Side-chain chemistry in a minibinder against a GIY-YIG domain protein

A surface that mixes charged side chains with exposed backbone and small nonpolar groups poses a problem of balance. Polar groups give up water when covered and need partners in return, while nonpolar groups need a close fit. The target here, a GIY-YIG domain-containing protein from Rhodococcus sp. MEB064, presented such a surface across helices and loops.

Target sequence: MLEALETVSYRRFADWRNTPVPRITAGVYTIWDKQRFIYVGMSGRGMVTNDVVATDEPTKAKGLWTRLNSHASGRRSGDQFCVYVCDRFVVPALTSEQQTQIGEGVLSLDALTRKYIHNNLAYRYVTLDNGAAAFELERAVQRGALTVGKPLLNPL

Starting binder, 68 residues: QPEVDFDDVYDEYMEHNDAAQAQHEAGDTAGVLAEVDAVQALVDKVTNPEQKQEARRHKRILENLARQ

Here is the predicted structure of the unmutated complex.
Amino acid sequence: MLEALETVSYRRFADWRNTPVPRITAGVYTIWDKQRFIYVGMSGRGMVTNDVVATDEPTKAKGLWTRLNSHASGRRSGDQFCVYVCDRFVVPALTSEQQTQIGEGVLSLDALTRKYIHNNLAYRYVTLDNGAAAFELERAVQRGALTVGKPLLNPL
Amino acid sequence: QPEVDFDDVYDEYMEHNDAAQAQHEAGDTAGVLAEVDAVQALVDKVTNPEQKQEARRHKRILENLARQ
């Protein structure tokens, strides 16, 4: 599992539309800027394997897919990762013209955050049978279980 | 009718926002106004009242751009 989160080929957020991430699953994901470990997260708290709908094509997503879709959007409202990316990477790179445009309400920081994520960031993931397993794996990764060490943006 | 959140149309909104920014840089105000109309159609699809208000706030960015 740690190899899948650190060593396998990552997937770019620019390609999120074609993601192989299952629509309904618990799991853990890692986010990367090239070799730099940016963020770890989990989703599917409370999910067990039997909670997966038996239907072939669910109309809604739940768990890992929903969380990564929110990150891919760049929308800061309700997404702490997007807030961190904006604060740490987007704001420091703003030109004076962009700052003026944002202040005038003609340029969106969410749009710039989305563009940053798509142009610069990639993800890896593992699916897990339940949310408890995902929570424990995320905690281990936050504490430095990967060879690269701890993620840049996660609080301790 | 199925419920539609702003999340469900957010990628489409962002395509229109990108187009409007480029049209504004090119001095094409009619193009920006066309993108406002397209975003209004997305806002109209959103069924949740709170999410619809959020979509309207995002549309306001394009409306402001058209006024410059």

No binder was made or assayed, so all structures and outcomes are computed. Each variant was built from and compared with the template, meaning the best design up to that point.

1. The mutations p.Phe6Asp + p.Ile61Thr altered binder helices 1 and 3, where Phe6 had grazed target Arg75 and Ile61 had packed against target Val106 and Ser108. Predicted binding was greatly reduced. No reliable pose emerged. Both mutations replaced nonpolar surface with polar groups, which may have cost packing or helix stability, but their effects could not be separated.

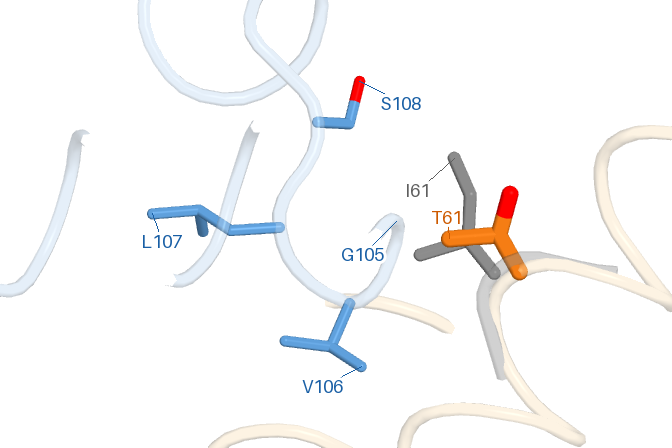
The p.Ile61Thr site laid onto the template's pose beside target Gly105 to Ser108, with the old side chain gray, the new one orange and target residues blue. Dashes in these pictures mark polar contacts in a single prediction; the text counts only contacts that most of the models share.

2. Next, p.Ile61Phe put an aromatic ring in place of the branched side chain lying on target Val106 and Ser108. The modelled interaction was about as strong as before, and the template was retained. Phe61 covered target Gly105 through Ser108, and binder Leu65 reached Val106, but binder Met14 lost its packing on target Asp110. Gains and losses may have cancelled.

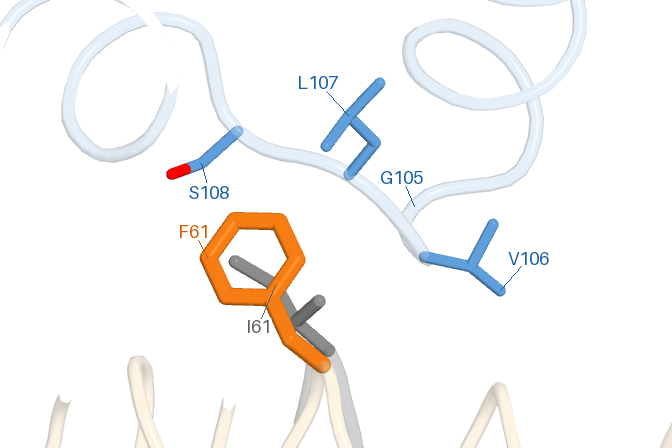
Close-up of p.Ile61Phe with target Gly105, Val106, Leu107 and Ser108.

3. In helix 1, p.Asp7Met + p.Asp11Lys replaced two acids that had formed salt bridges with target Arg75 and Arg114, respectively. Against the template, predicted binding was judged far worse. The complex could not be modelled with confidence. A lysine facing Arg114 would plausibly turn attraction into repulsion, although Met7 may also have contributed.

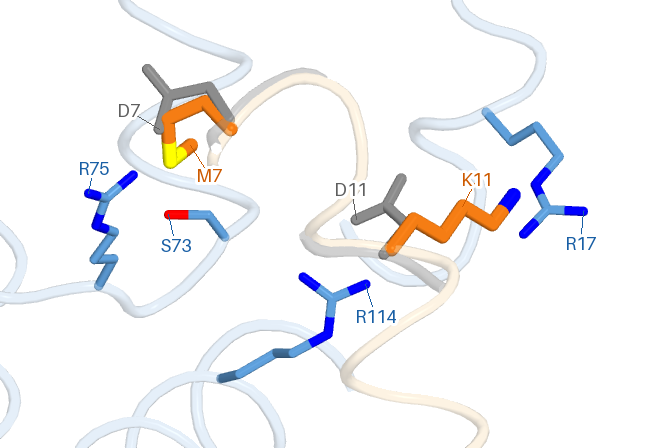
The p.Asp7Met + p.Asp11Lys variant laid onto the template's pose, with target Arg17, Ser73, Arg75 and Arg114.

4. The pair p.Asp11Tyr + p.Gln68Gly changed the helix 1 partner of target Arg114 and the terminal residue, which had hydrogen-bonded to target Glu104 and rested on Val106. It had little net effect on predicted binding and was not adopted. Tyr11 lay against target Trp16, Asn69, Ala72, Ser73 and Arg114, while Gly68 made no lasting contact. Binder Asp18 took up a salt bridge with Arg114, perhaps helping to offset the losses.

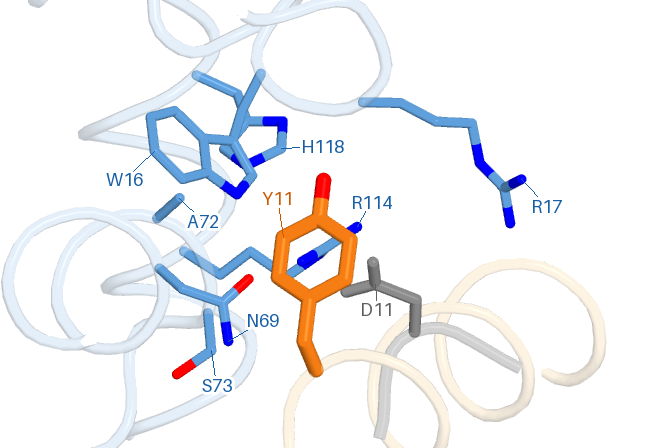
Close-up of p.Asp11Tyr with nearby target residues including Trp16, Asn69, Ala72, Ser73 and Arg114.

5. With p.Ile61Trp, the largest aromatic side chain took the helix 3 position against target Val106 and Ser108. Binding was predicted to fall sharply, and no dependable pose was found. Since phenylalanine had been tolerated, the larger indole probably exceeded the room beside this loop.

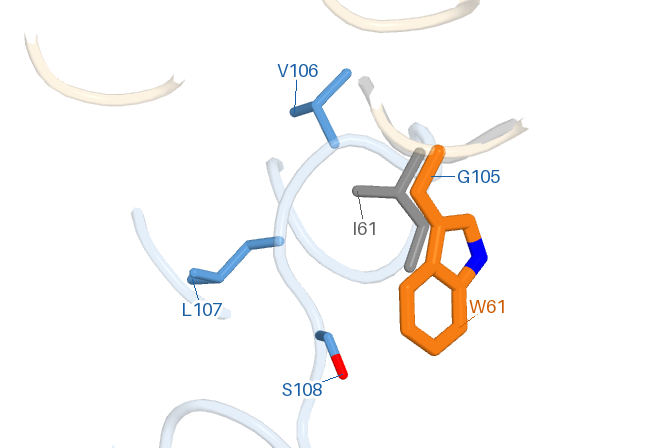
Close-up of p.Ile61Trp with target Gly105 to Ser108.

6. The mutation p.Asp7Ala trimmed to a methyl group the helix 1 acid that had paired with target Arg75. The computed interaction was reinforced, and this variant became the template. Ala7 only brushed Arg75, while binder Tyr10 gained a hydrogen bond to target Asp110. Binder Glu54 already paired with Arg75, so a second acid may have offered little, and alanine generally suits a helix better than aspartate.

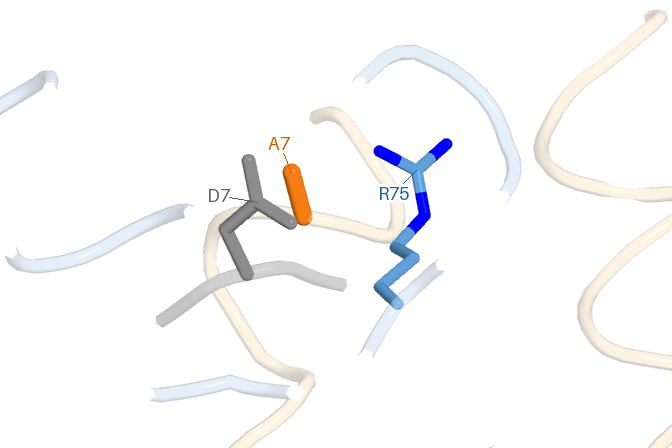
Close-up of p.Asp7Ala with target Arg75.

7. In the loop preceding helix 1, p.Asp5Tyr replaced a residue with no persistent target contact. Predicted binding was judged better than the template's, and the mutation was carried forward. Tyr5 made no persistent contact either, so the interface contacts did not explain the gain.

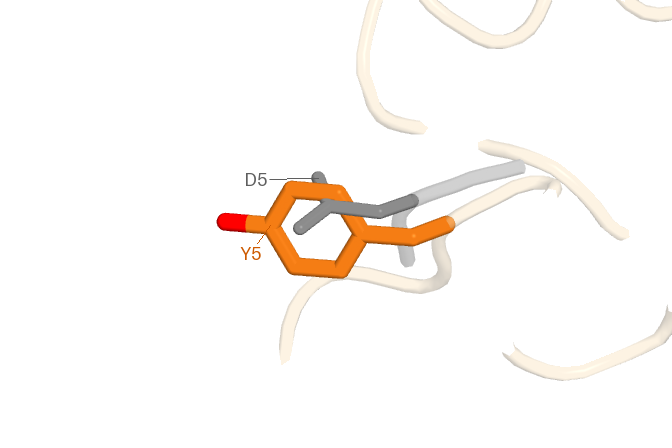
Close-up of p.Asp5Tyr, with no target residue near enough to be drawn.

8. Further along helix 1, p.Gln21Arg changed a residue that had hydrogen-bonded to the backbone of target Val106. The predicted effect was strongly unfavorable. Arg21 kept that bond, but binder Tyr10 and Met14 both lost their contacts with target Asp110. The longer, charged side chain may have shifted how the helix sat on the target.

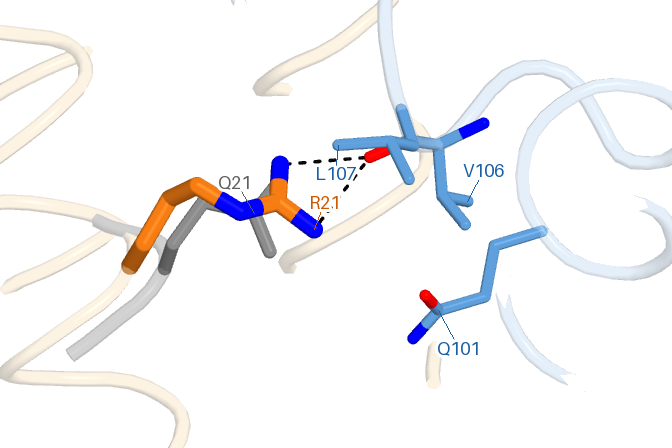
Close-up of p.Gln21Arg with target Gln101, Val106 and Leu107.

9. The mutation p.Asn17Asp introduced a charge at a helix 1 position that had lightly touched target Ala111. Modelled binding dropped steeply. Asp17 made the same faint contact, leaving the cause unclear. One possibility was the cost of holding an unpaired carboxylate near a nonpolar methyl group.

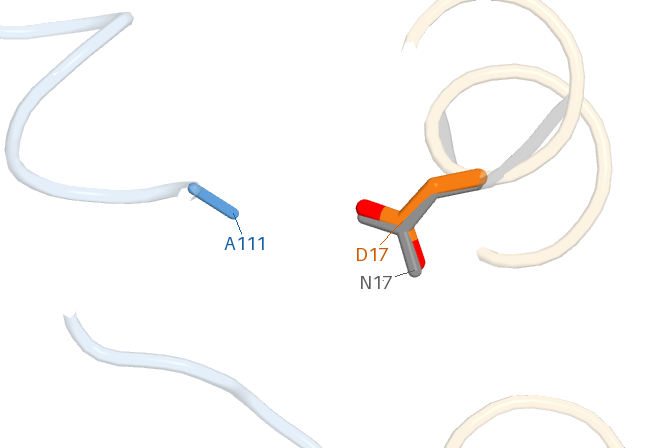
Close-up of p.Asn17Asp with target Ala111.

10. In helix 3, p.His58Tyr enlarged a side chain that had skimmed target Asp110. The predicted interaction was undermined. Tyr58 hydrogen-bonded to Asp110 and packed against it, but binder Ile61 lost contact with target Ser108. The larger ring seemed to make its own contacts at a neighbor's expense.

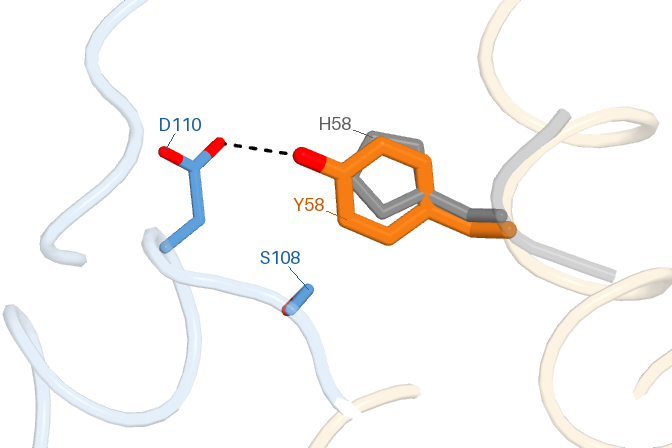
Close-up of p.His58Tyr with target Ser108 and Asp110.

11. The combination p.Gln21Arg + p.His58Tyr changed both the helix 1 partner of the target Val106 backbone and the helix 3 residue beside target Asp110. Its computed binding was judged far worse than the template's. Arg21 retained the backbone bond, and Tyr58 now rested on target Ala111. Binder Tyr10 and Met14 again lost Asp110, as with Arg21 alone, suggesting the same displacement.

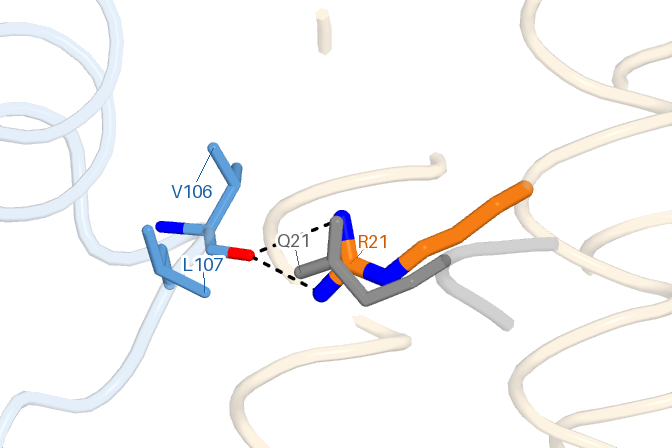
Close-up of p.Gln21Arg with target Val106 and Leu107.

12. In p.Asp11Glu + p.Gln51Glu, the helix 1 acid paired with target Arg114 was lengthened, and a helix 3 amide hydrogen-bonded to target Arg75 became an acid. The prediction was strongly unfavorable. Each glutamate formed a salt bridge with its arginine, yet binder Tyr10 lost its hydrogen bond to target Asp110. Altered reach or crowded negative charge might have been responsible, but neither mutation was examined alone.

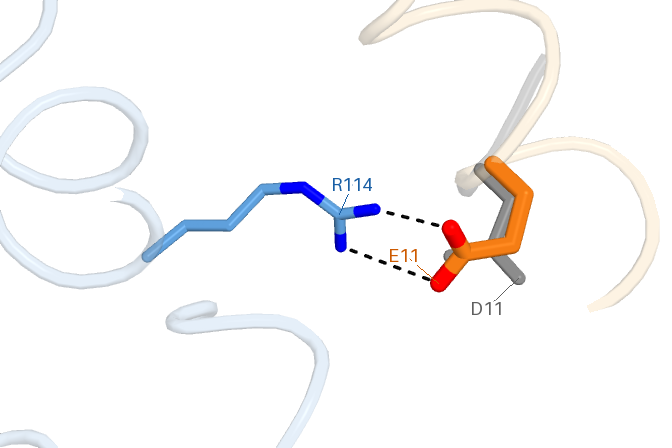
Close-up of p.Asp11Glu with target Arg114.

13. The mutation p.Glu54Trp placed an indole where a helix 3 acid had formed a salt bridge with target Arg75. Expected binding was greatly reduced, and no trustworthy pose remained. With Ala7 in the template, Glu54 had been the remaining acid paired with Arg75. Both the lost charge and the added bulk probably mattered.

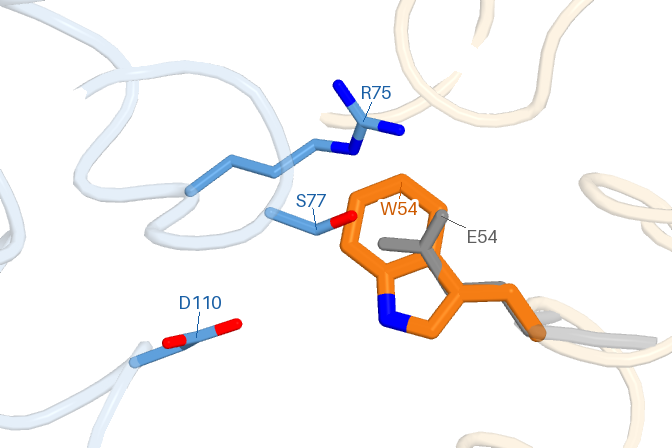
The p.Glu54Trp variant laid onto the template's pose, with target Arg75, Ser77 and Asp110.

14. The pair p.Tyr10Phe + p.Leu65Ile acted on helices 1 and 3. Tyr10 had packed on target Ser73 and Arg75 and hydrogen-bonded to Asp110, while Leu65 had grazed target Val106. The modelled interaction was reinforced, and the variant became the template. Phe10 lay against Ser73, Arg75 and Asp110, and Ile65 against Val106. Binder Ala7 and Asn64 settled onto target Arg75 and Gly105, respectively, although binder Gln68 lost its bond to target Glu104. Closer packing apparently outweighed the lost hydrogen bonds, but neither mutation could be credited alone.

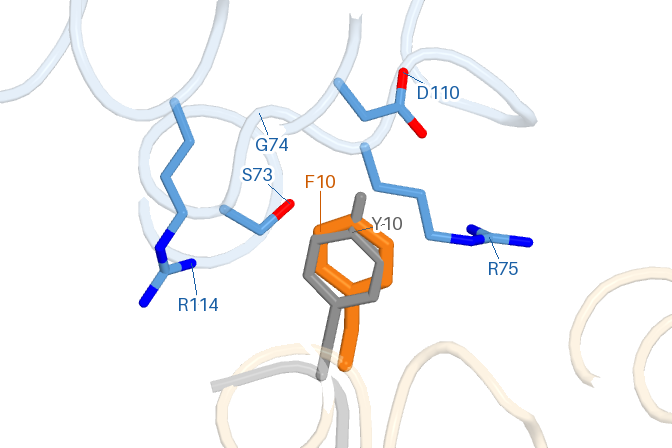
Close-up of p.Tyr10Phe with target Ser73, Gly74, Arg75, Asp110 and Arg114.

15. The mutation p.Ala7Asp restored the original acid in helix 1, where alanine had packed on target Arg75. Predicted binding was judged far worse than the template's. The salt bridge returned, but binder Gln51 lost its bond to Arg75, and binder Phe10 and Met14 lost their packing on target Asp110. Binder Glu54 also came close to the like-charged Asp110. As variant 6 had suggested, this salt bridge seemed to cost more than it supplied.

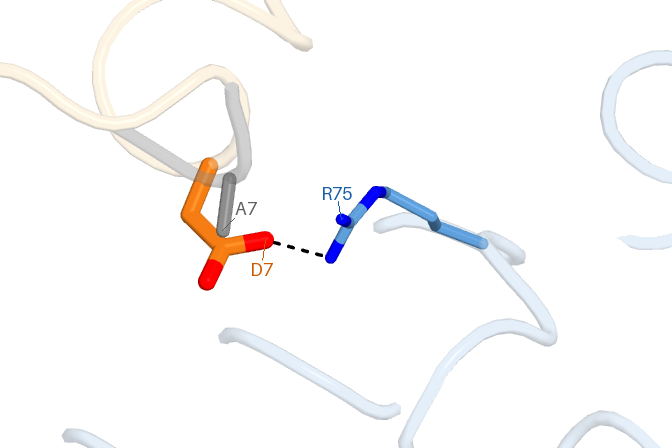
Close-up of p.Ala7Asp with target Arg75.

16. In helix 3, p.Ile61Met put an unbranched side chain where isoleucine had met target Val106 and Ser108. The computed effect was unfavorable. Met61 kept those contacts and added Leu107, but binder Asn64 no longer packed on target Gly105, and binder Glu54 approached target Asp110. The flexible methionine may have positioned the helix less well than isoleucine or phenylalanine.

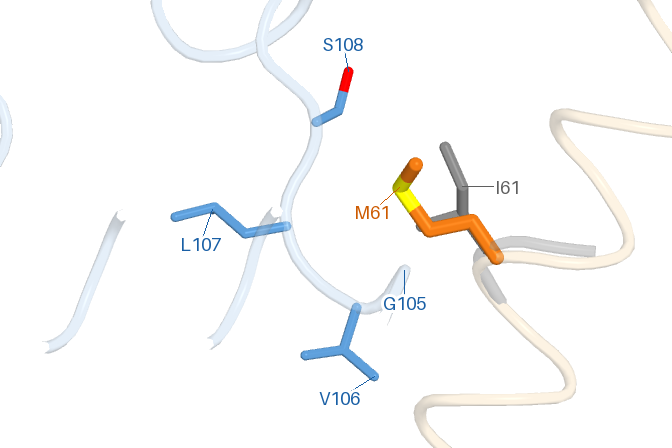
Close-up of p.Ile61Met with target Gly105 to Ser108.

17. The pair p.Phe10Tyr + p.Glu54His changed the helix 1 ring lying on target Ser73, Arg75 and Asp110, together with the helix 3 acid paired with Arg75. Predicted binding fell sharply, and no credible pose was obtained. Earlier templates had accommodated Tyr10, so losing the Glu54 charge was the likelier cause, though it was not isolated.

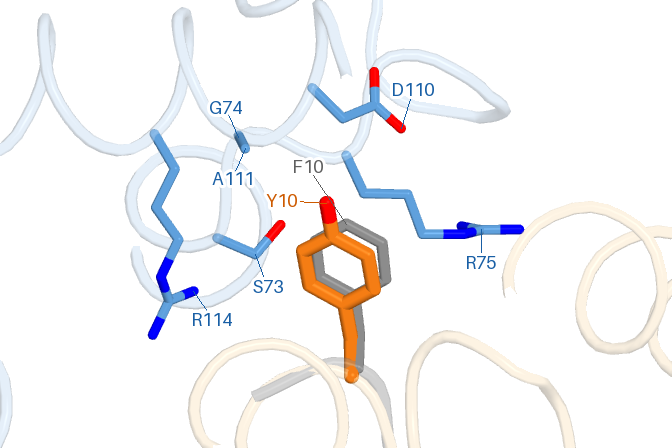
The p.Phe10Tyr site laid onto the template's pose, with target residues including Ser73, Arg75, Asp110 and Arg114.

18. The mutations p.Asn17His + p.Glu54Tyr replaced a helix 1 residue that had brushed target Ser108 and Ala111, and the helix 3 partner of target Arg75. The predicted interaction was severely undermined, with no reliable pose. Every variant lacking Glu54 had fared this way, pointing again to its salt bridge, although His17 may have contributed.

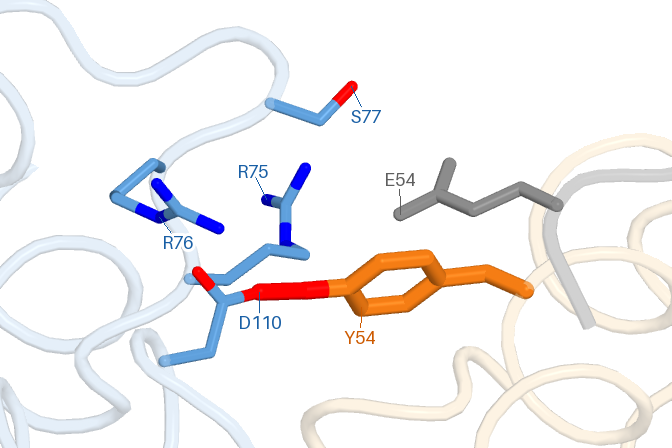
Close-up of p.Glu54Tyr with target Arg75, Arg76, Ser77 and Asp110.

The best design overall was variant 14, which carried p.Asp5Tyr + p.Asp7Ala + p.Tyr10Phe + p.Leu65Ile. Its interface was modelled with confidence, and its predicted binding was far better than that of the starting binder.

Final sequence: QPEVYFADVFDEYMEHNDAAQAQHEAGDTAGVLAEVDAVQALVDKVTNPEQKQEARRHKRILENIARQ

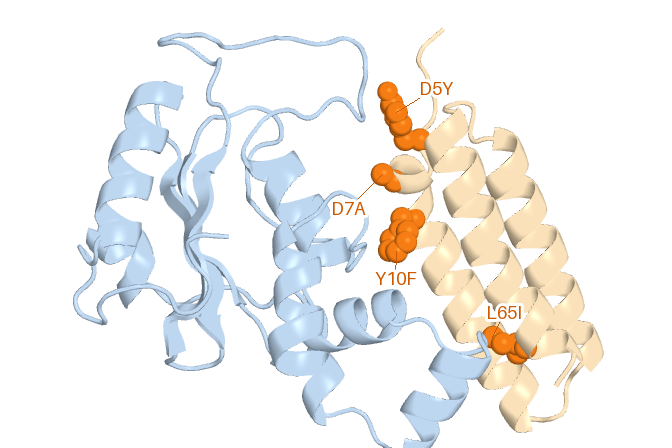
The whole final complex, with the target pale blue, the binder pale orange and the side chains that differ from the start as orange spheres.

Around target Arg75, the predictions favored an acid at binder position 54, a neutral amide at 51, a small alanine at 7 and an aromatic ring at 10. Binder Met14 packed across target Asp110, Ala111 and Arg114, and His58 hydrogen-bonded to Asp110. Binder Asp11, Glu15 and Asp18 paired with target Arg114, Arg17 and Lys115, respectively, although Met14, Glu15 and Asp18 were never varied. Along the target loop from Gly105 to Ser108, the predictions favored isoleucine or phenylalanine at binder position 61 and isoleucine at 65, with Gln21 and Asn64 bonding to the exposed backbone. Away from the interface, tyrosine was favored at position 5 for reasons unknown.

The predictions argued against an acid at binder position 7 or 17, arginine at 21, an aromatic residue at 54, tyrosine at 58, and tryptophan or methionine at 61. Added salt bridges or hydrogen bonds were generally disfavored when they disturbed the fit of neighboring residues, especially around target Asp110.